The target was an HPt domain-containing protein from Alphaproteobacteria.

Target sequence: MKVRLSLNQRYGVYLENDPMPHHPSPIDHTHLDNFTGGDKALQDEVIDIFIKNAPNYFAALETSSPQDWRTALHRLKGAARSIGAKPLALLAQTAEKAEPKDYEAHRCALRQEIARLKSTIAR

Starting binder, a nanobody numbered sequentially along its chain: QVQLVESGGGLVQVGGSLRLSCVVSGSSGPLLILGWYRQAPGKRREMVADINLFGLEDYAGSVKGRFTISRDNAKKTSYLQMNNVKPEDTGVYYCRLRIGRDYWGQGTQVTVSS

The predicted pose of the binder on its target:
């Protein structure tokens, strides 16, 4: 599934000025503001560091070990919660309990959500 | 006023272990990157280890497998566990905080004796 959400805002995906229902923001900005004391430059650095870490989270998820899988997702969940990335944290929480046969589907969902978070920041 | 205070330095025998601590005070918000640098006599200050807010660790090649960095966000503290120390590990160890800019501690001496 492509990570860009652009065309079908009027059919359940979101476009600028489209009155369609909104997906939750990738980042709870009230939470992020509280975490950083309202410092916008610090917010940017926190997000940049989180995004820089993303490849390492996915490298750790390239495993068949349930213990390593759970450990990696527990770390991702905690990091996502700390910055207010609540949709990502929920996906990580759900994936934490998955069976090995479902790991690839969860990697896909996590990649899509991180891409959505990245596209929001790039603005 | 941001302050970084190192402790735990001293004399250690080759092959031994030592644990350094760095307490950060006066900073508001999260401590983005905590690190340890060292400077041997006659050499430039060099990176030893970093740990970012999210727990990602990075190490100089010369210390990989021997040193471990960690952090306790509640105590605003970073730790450097030095195992199997070598004579080349001798130097002054500095705590570093990067949050938009760099802040440095005063340094703590580590001396590895044979």
């Amino acid at each position: 599934m492509k990570v860009r959400l652009s065309l079908n805002q009027r059919y359940g995906v979101y476009l600028e000025n489209d009155p369609m229902p909104h997906h939750p923001s990738p980042i709870d900005h009230t939470h992020l503001d509280n975490f950083t004391g309202g410092d916008k430059a610090l917010q940017d650095e926190v997000i940049d560091i989180f995004i820089k870490n993303a490849p390492n989270y996915f490298a750790a998820l390239e495993t068949s070990s349930p213990q390593d899988w759970r450990t990696a997702l527990h770390r991702l969940k905690g990091a996502a919660r700390s910055i207010g990335a609540k949709p990502l944290a929920l996906l990580a929480q759900t994936a934490e309990k998955a069976e090995p046969k479902d790991y690839e589907a969860h990697r896909c969902a996590l990649r899509q959500e991180i891409a959505r978070l990245k596209s929001t920041i790039a603005r | 006023q941001v302050q970084l205070v190192e402790s735990g330095g001293g004399l250690v025998q080759v092959g031994g272990s030592l644990r350094l601590s760095c307490v950060v005070s006066g900073s508001s918000g999260p401590l983005l990157i905590l690190g340890w640098y060292r400077q041997a006599p006659g050499k430039r200050r060099e990176m030893v280890a970093d740990i970012n807010l999210f727990g990602l660790e990075d190490y100089a090649g010369s210390v990989k497998g021997r040193f471990t960095i960690s952090r306790d966000n509640a105590k605003k503290t970073s730790y450097l566990q030095m195992n199997n120390v070598k004579p080349e590990d001798t130097g002054v160890y500095y705590c570093r905080l990067r949050i938009g800019r760099d802040y440095w501690g005063q340094g703590t001496q580590v001396t590895v004796s044979s």

Binding was never measured; all structures and outcomes described here were computed predictions.

The first step made L53I and L56F in the binder's CDR2, where L53 had rested against target F35 and V46, and L56 against target N53. The variant was predicted to bind better and became the template, the design on which further mutations were made. I53 kept only target F35, whereas F56 spread across target N53, N56, Y57 and R75. A broad aromatic ring probably covered this partly polar surface better than leucine, although the two mutations were not tested separately.

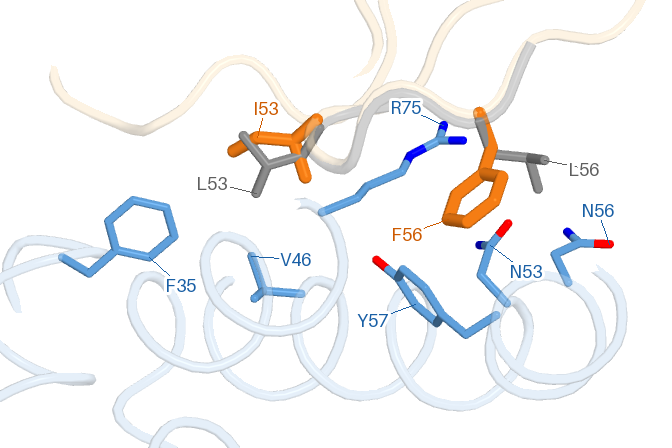
Binder L53I and L56F beside target F35, V46, N53, N56, Y57 and R75, with old side chains gray, new ones orange and target residues blue. In every panel, a dashed line is a polar contact in that particular model; the discussion ignores those that don't recur across predictions.

The next step combined I53Q and G55N. Binder I53 had contacted target F35, and the G55 backbone had hydrogen-bonded to target R75. With the template as the baseline, the pair sharply lowered predicted affinity and was discarded. The variant could not be placed reliably on the target, so its contacts were unknown. A polar amide may have been a poor partner for the F35 ring, but either mutation could have been responsible.

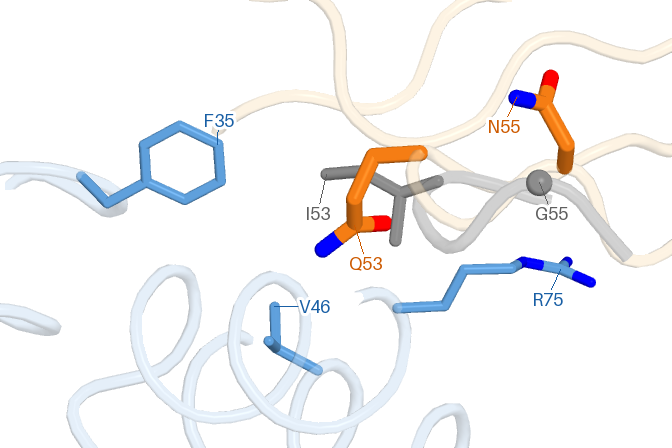
Binder I53Q and G55N with target F35, V46 and R75.

I53P and F56M replaced the binder residues lying against target F35 and against target N53, N56, Y57 and R75, respectively. The modelled interface was far worse than that of the template, which was retained. No dependable binding orientation emerged. Proline may have distorted CDR2, and methionine lacked the flat face of the ring it replaced.

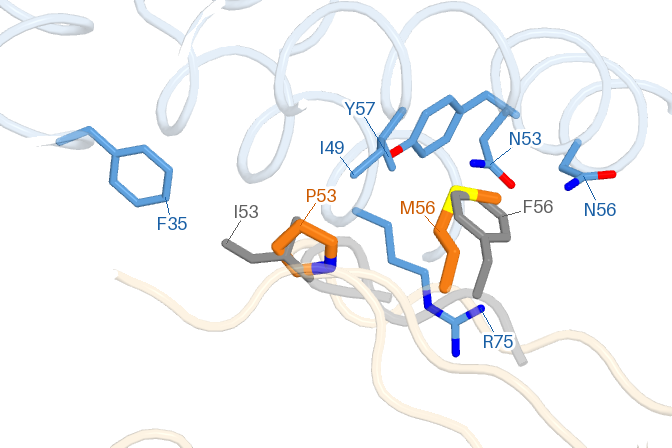
Binder I53P and F56M with target F35, I49, N53, N56, Y57 and R75.

In the fourth step, P30L altered a CDR1 residue touching target F35 and L42, and N52S a CDR2 residue touching target I49. The predictions marked the pair as a setback, and it was dropped. L30 kept both contacts and added target T36, but S52 only grazed target I49 and N53, and binder I53 lost target F35. The shorter serine may have left a gap, or the leucine may have displaced I53.

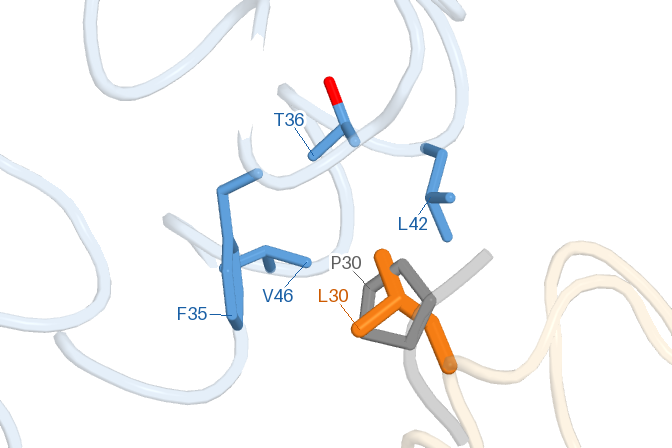
Binder P30L with target F35, T36, L42 and V46.

F56M was then made alone, removing the ring that covered target N53, N56, Y57 and R75. Binding was expected to decrease greatly relative to the template, so F56 stayed. The variant had no reliable placement on the target. This mutation was thus sufficient for a large loss without I53P, suggesting that a flexible hydrophobic chain could not stand in for the ring.

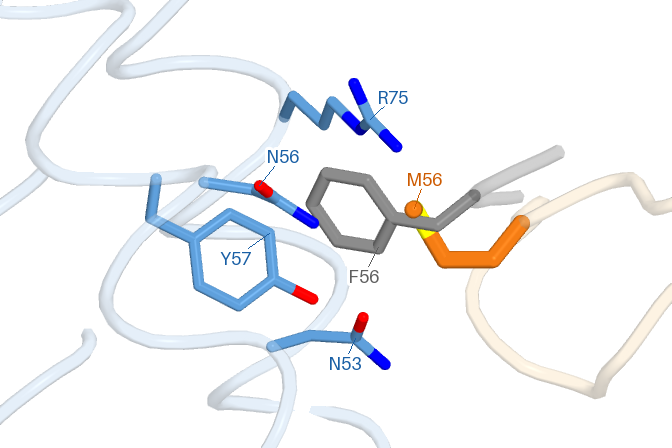
Binder F56M with target N53, N56, Y57 and R75.

The sixth step introduced I99R in CDR3, where the isoleucine had only brushed target L42 and E45. This variant was predicted to bind better and became the template. R99 settled against target L42, and elsewhere binder N52 gained a hydrogen bond to target N53. Arginine's long hydrocarbon stem may have reached the leucine while leaving its charged tip in water; no salt bridge was seen for it.

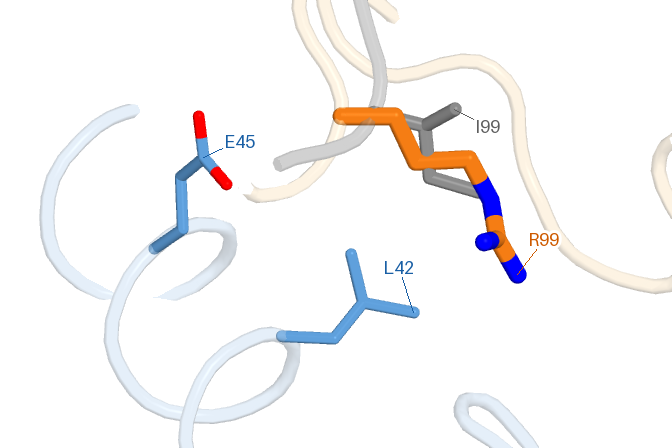
Binder I99R with target L42 and E45.

L32N and R98L followed. Binder L32 had nestled among target L42, E45, V46 and I49, and R98 had formed a salt bridge with target E45. Against the template, the mutations lowered computed affinity by a wide margin and were not kept. N32 hydrogen-bonded to E45 and still touched I49 but lost L42 and V46, while L98 met E45 without a complementary charge. The new bond probably could not repay the loss of both hydrophobic contact and an ion pair.

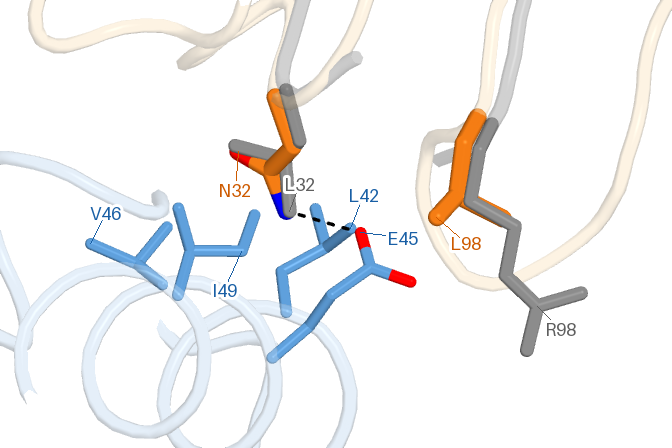
Binder L32N and R98L with target L42, E45, V46 and I49.

The eighth step paired F54D with G100K. Binder F54 had sat among target I49, F50, A79 and I83, with a backbone hydrogen bond to target R75, and the G100 backbone had bonded to target E45. The predicted interface was much poorer than the template's, and the pair was rejected. No trustworthy complex was obtained. Burying a charged aspartate in a nonpolar pocket was a plausible cause, though G100K may have contributed.

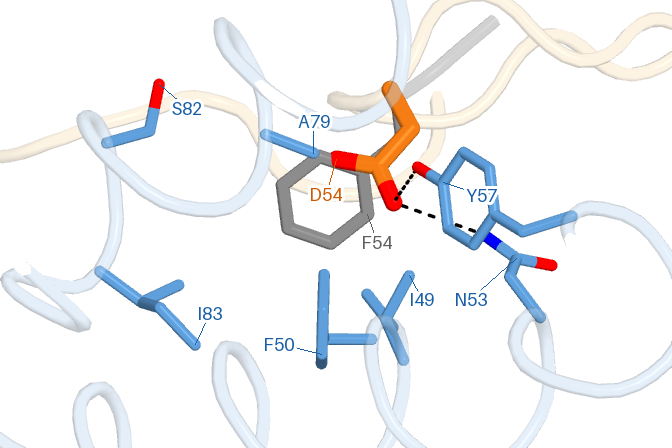
Binder F54D with target I49, F50, N53, Y57, A79, S82 and I83.

Next came I53V and G55T, at binder residues that had leaned on target F35 and skimmed target R75, respectively. The pair was predicted to be a wash, and the template did not change. V53 made only marginal contact with target F35 and V46, while T55 hydrogen-bonded to R75 through both backbone and side chain. The added bonds may have offset looser packing by the smaller valine.

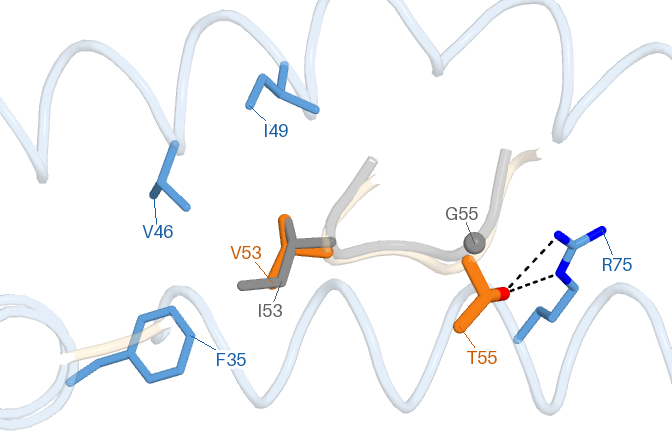
Binder I53V and G55T with target F35, V46, I49 and R75.

F56N and R99K exchanged the binder ring on target N53, N56, Y57 and R75 and the arginine on target L42. Binding was expected to weaken relative to the template, and neither was adopted. K99 preserved the L42 contact, but the new asparagine scarcely reached target N53 and Y57. The contacts pointed to the missing ring, without excluding a cost from lysine.

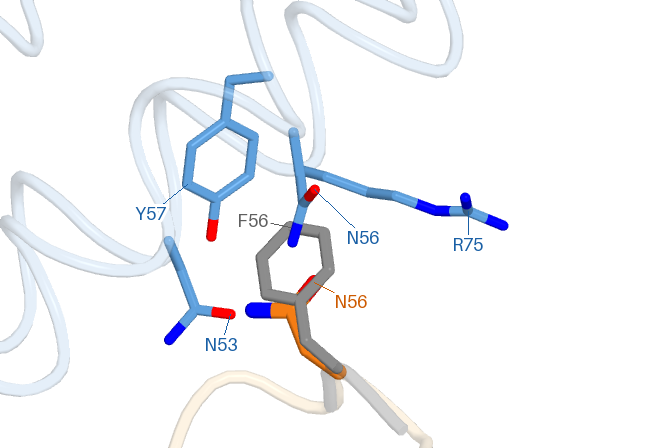
Binder F56N with target N53, N56, Y57 and R75.

The eleventh step made F56I alone, again replacing the ring that spanned target N53, N56, Y57 and R75. The variant was predicted to bind worse and was set aside. I56 contacted only target N53, as the original leucine had. Together with the methionine and asparagine variants, this suggested that the site favored aromatic breadth over hydrophobicity alone.

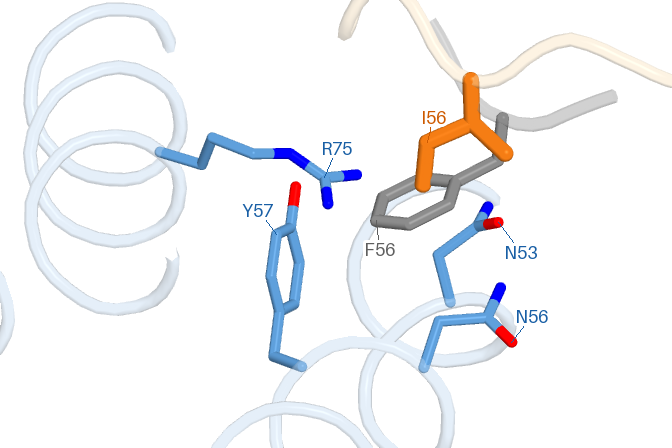
Binder F56I with target N53, N56, Y57 and R75.

L32K was then combined with G55D. Binder L32 had contacted target L42, E45, V46 and I49, and G55 had lightly touched target R75. Relative to the template, the pair greatly reduced predicted affinity and was discarded. The binder's position on the target became uncertain. Despite the nearby E45, lysine's charge was probably ill suited to so hydrophobic a patch, though the aspartate's part could not be separated.

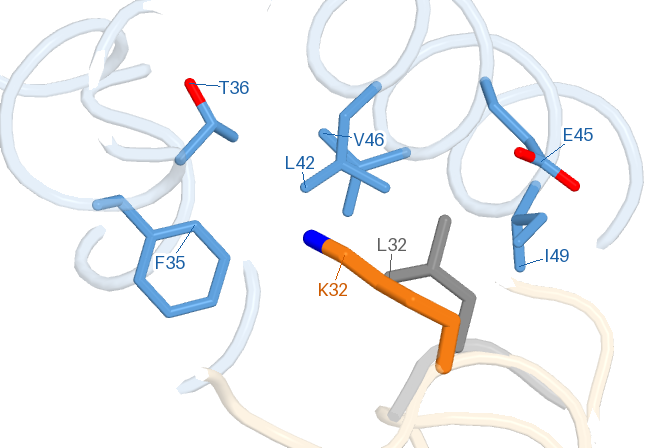
Binder L32K, laid onto the earlier design's pose, with target F35, T36, L42, E45, V46 and I49.

The thirteenth step made G29L and I33T in CDR1. G29 had lacked any consistent target contact, and I33 had lain against target I49. The modelled interface was better than that of the template, and both mutations were carried forward. L29 now rested on target L42, while T33 only grazed I49; binder P30 lost L42, and binder R98 lost its salt bridge to target E45. The new leucine contact may have outweighed these losses, but neither mutation was tested alone.

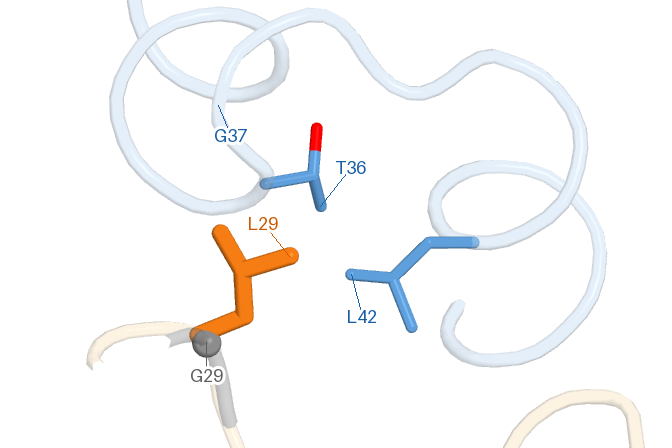
Binder G29L with target T36, G37 and L42.

On this template, R99S shortened the CDR3 side chain that lay along target L42. The predicted result was about even, and R99 was retained. S99 made only glancing contact with target L42 and E45, but binder R98 regained its salt bridge to E45. That ion pair may have compensated for the reduced packing.

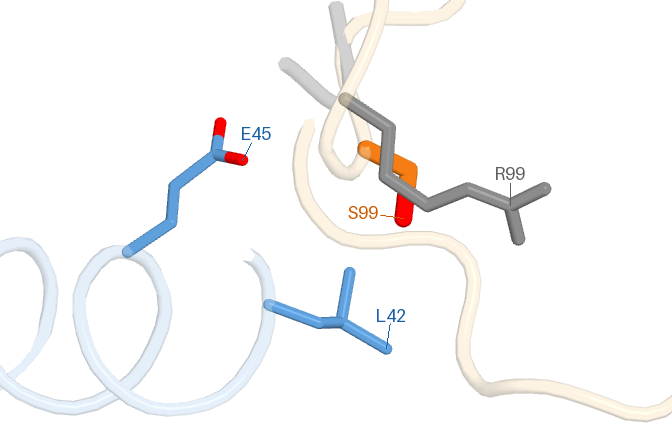
Binder R99S with target L42 and E45.

S28T and R99Q changed one binder residue with no persistent target contact and another that touched target L42. Binding was expected to fall below that of the template, so the pair was dropped. T28 likewise found no steady partner, and Q99 still lay against L42. The contacts did not explain the decline.

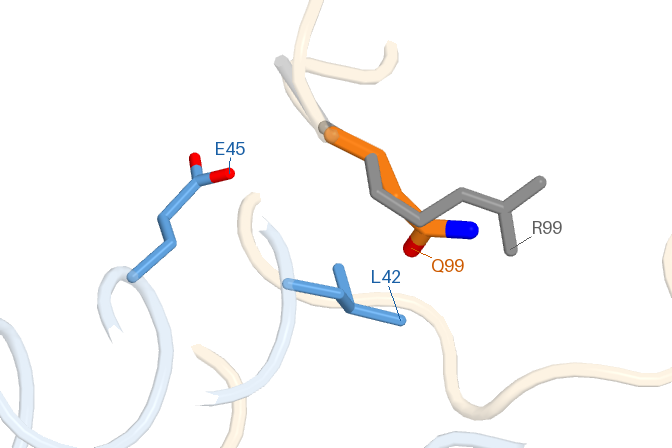
Binder R99Q with target L42 and E45.

Another step joined I53T to G100S. Binder I53 had contacted target F35, and G100 had made a backbone hydrogen bond to target E45. The variant was predicted to bind far worse and was not kept. T53 had no stable target contact, whereas S100 preserved the backbone bond and added a side-chain bond to E45. Losing nonpolar contact with F35 may have mattered, as may losing glycine's backbone freedom.

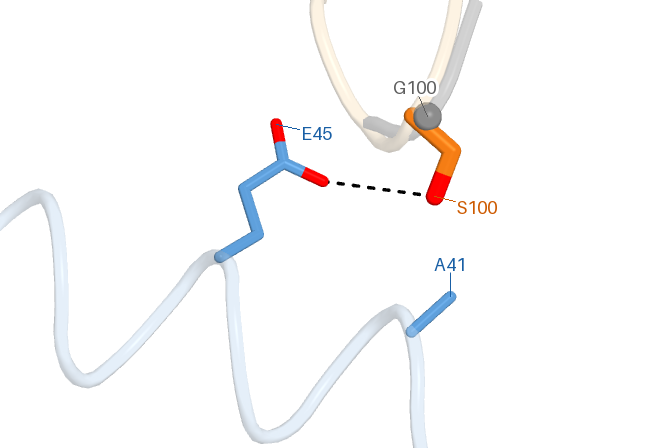
Binder G100S with target A41 and E45.

R99K and G100Y were made together in CDR3, where R99 had rested on target L42 and the G100 backbone had bonded to target E45. Compared with the template, they lowered predicted affinity steeply and were rejected. K99 and Y100 kept those same interactions, so the contacts left the loss unexplained. A bulky residue in place of glycine may have strained the loop.

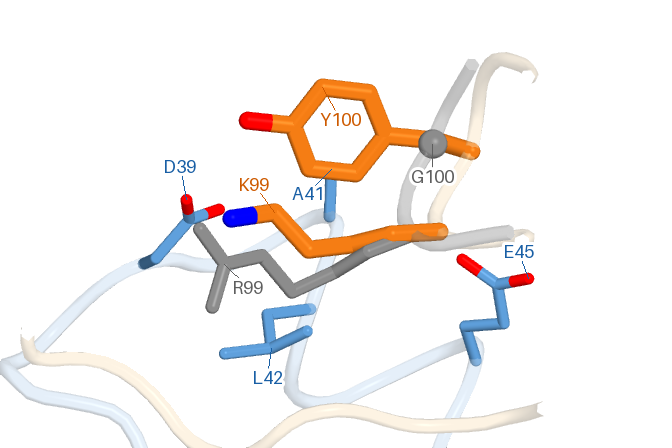
Binder R99K and G100Y with target D39, A41, L42 and E45.

The best design overall carried G29L, I33T, L53I, L56F and I99R. It was predicted to bind far better than the starting nanobody, and its interface was modelled with confidence.

Final sequence: QVQLVESGGGLVQVGGSLRLSCVVSGSSLPLLTLGWYRQAPGKRREMVADINIFGFEDYAGSVKGRFTISRDNAKKTSYLQMNNVKPEDTGVYYCRLRRGRDYWGQGTQVTVSS

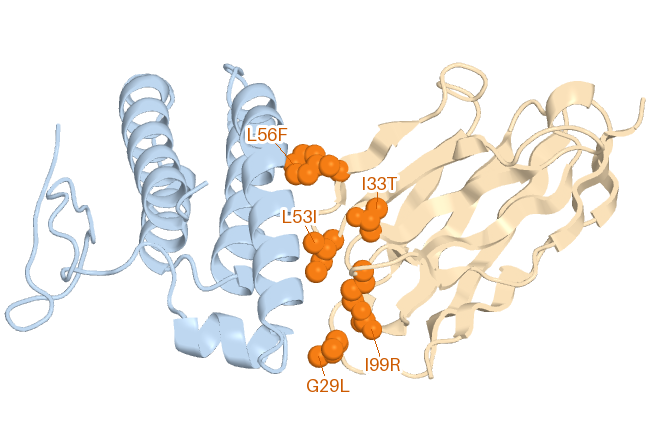
The final complex, with the target pale blue, the binder pale orange and the side chains that differ from the start as orange spheres.

The predictions favored a binder that covered the target's helices with mostly nonpolar side chains. In CDR2, this meant F54 in the pocket of target V46, I49, F50, A79 and I83, an aromatic ring at binder position 56 across target N53, N56 and Y57, and an aliphatic residue such as I53 against target F35. In CDR1, it meant L32 among target L42, E45, V46 and I49, supported by L29 on target L42 and P30 on target F35. Hydrogen bonds joined binder N52 to target N53, and the binder F54 and G100 backbones to target R75 and E45. At binder position 99, arginine was preferred to isoleucine, although serine later did about as well.

The clearest thing the predictions disfavored was removing the ring at binder position 56. On evidence from paired mutations only, they also argued against polar or charged residues at binder positions 32, 53 and 54, and against replacing G100. Extra hydrogen bonds did not improve predicted binding when hydrophobic contact was given up alongside them.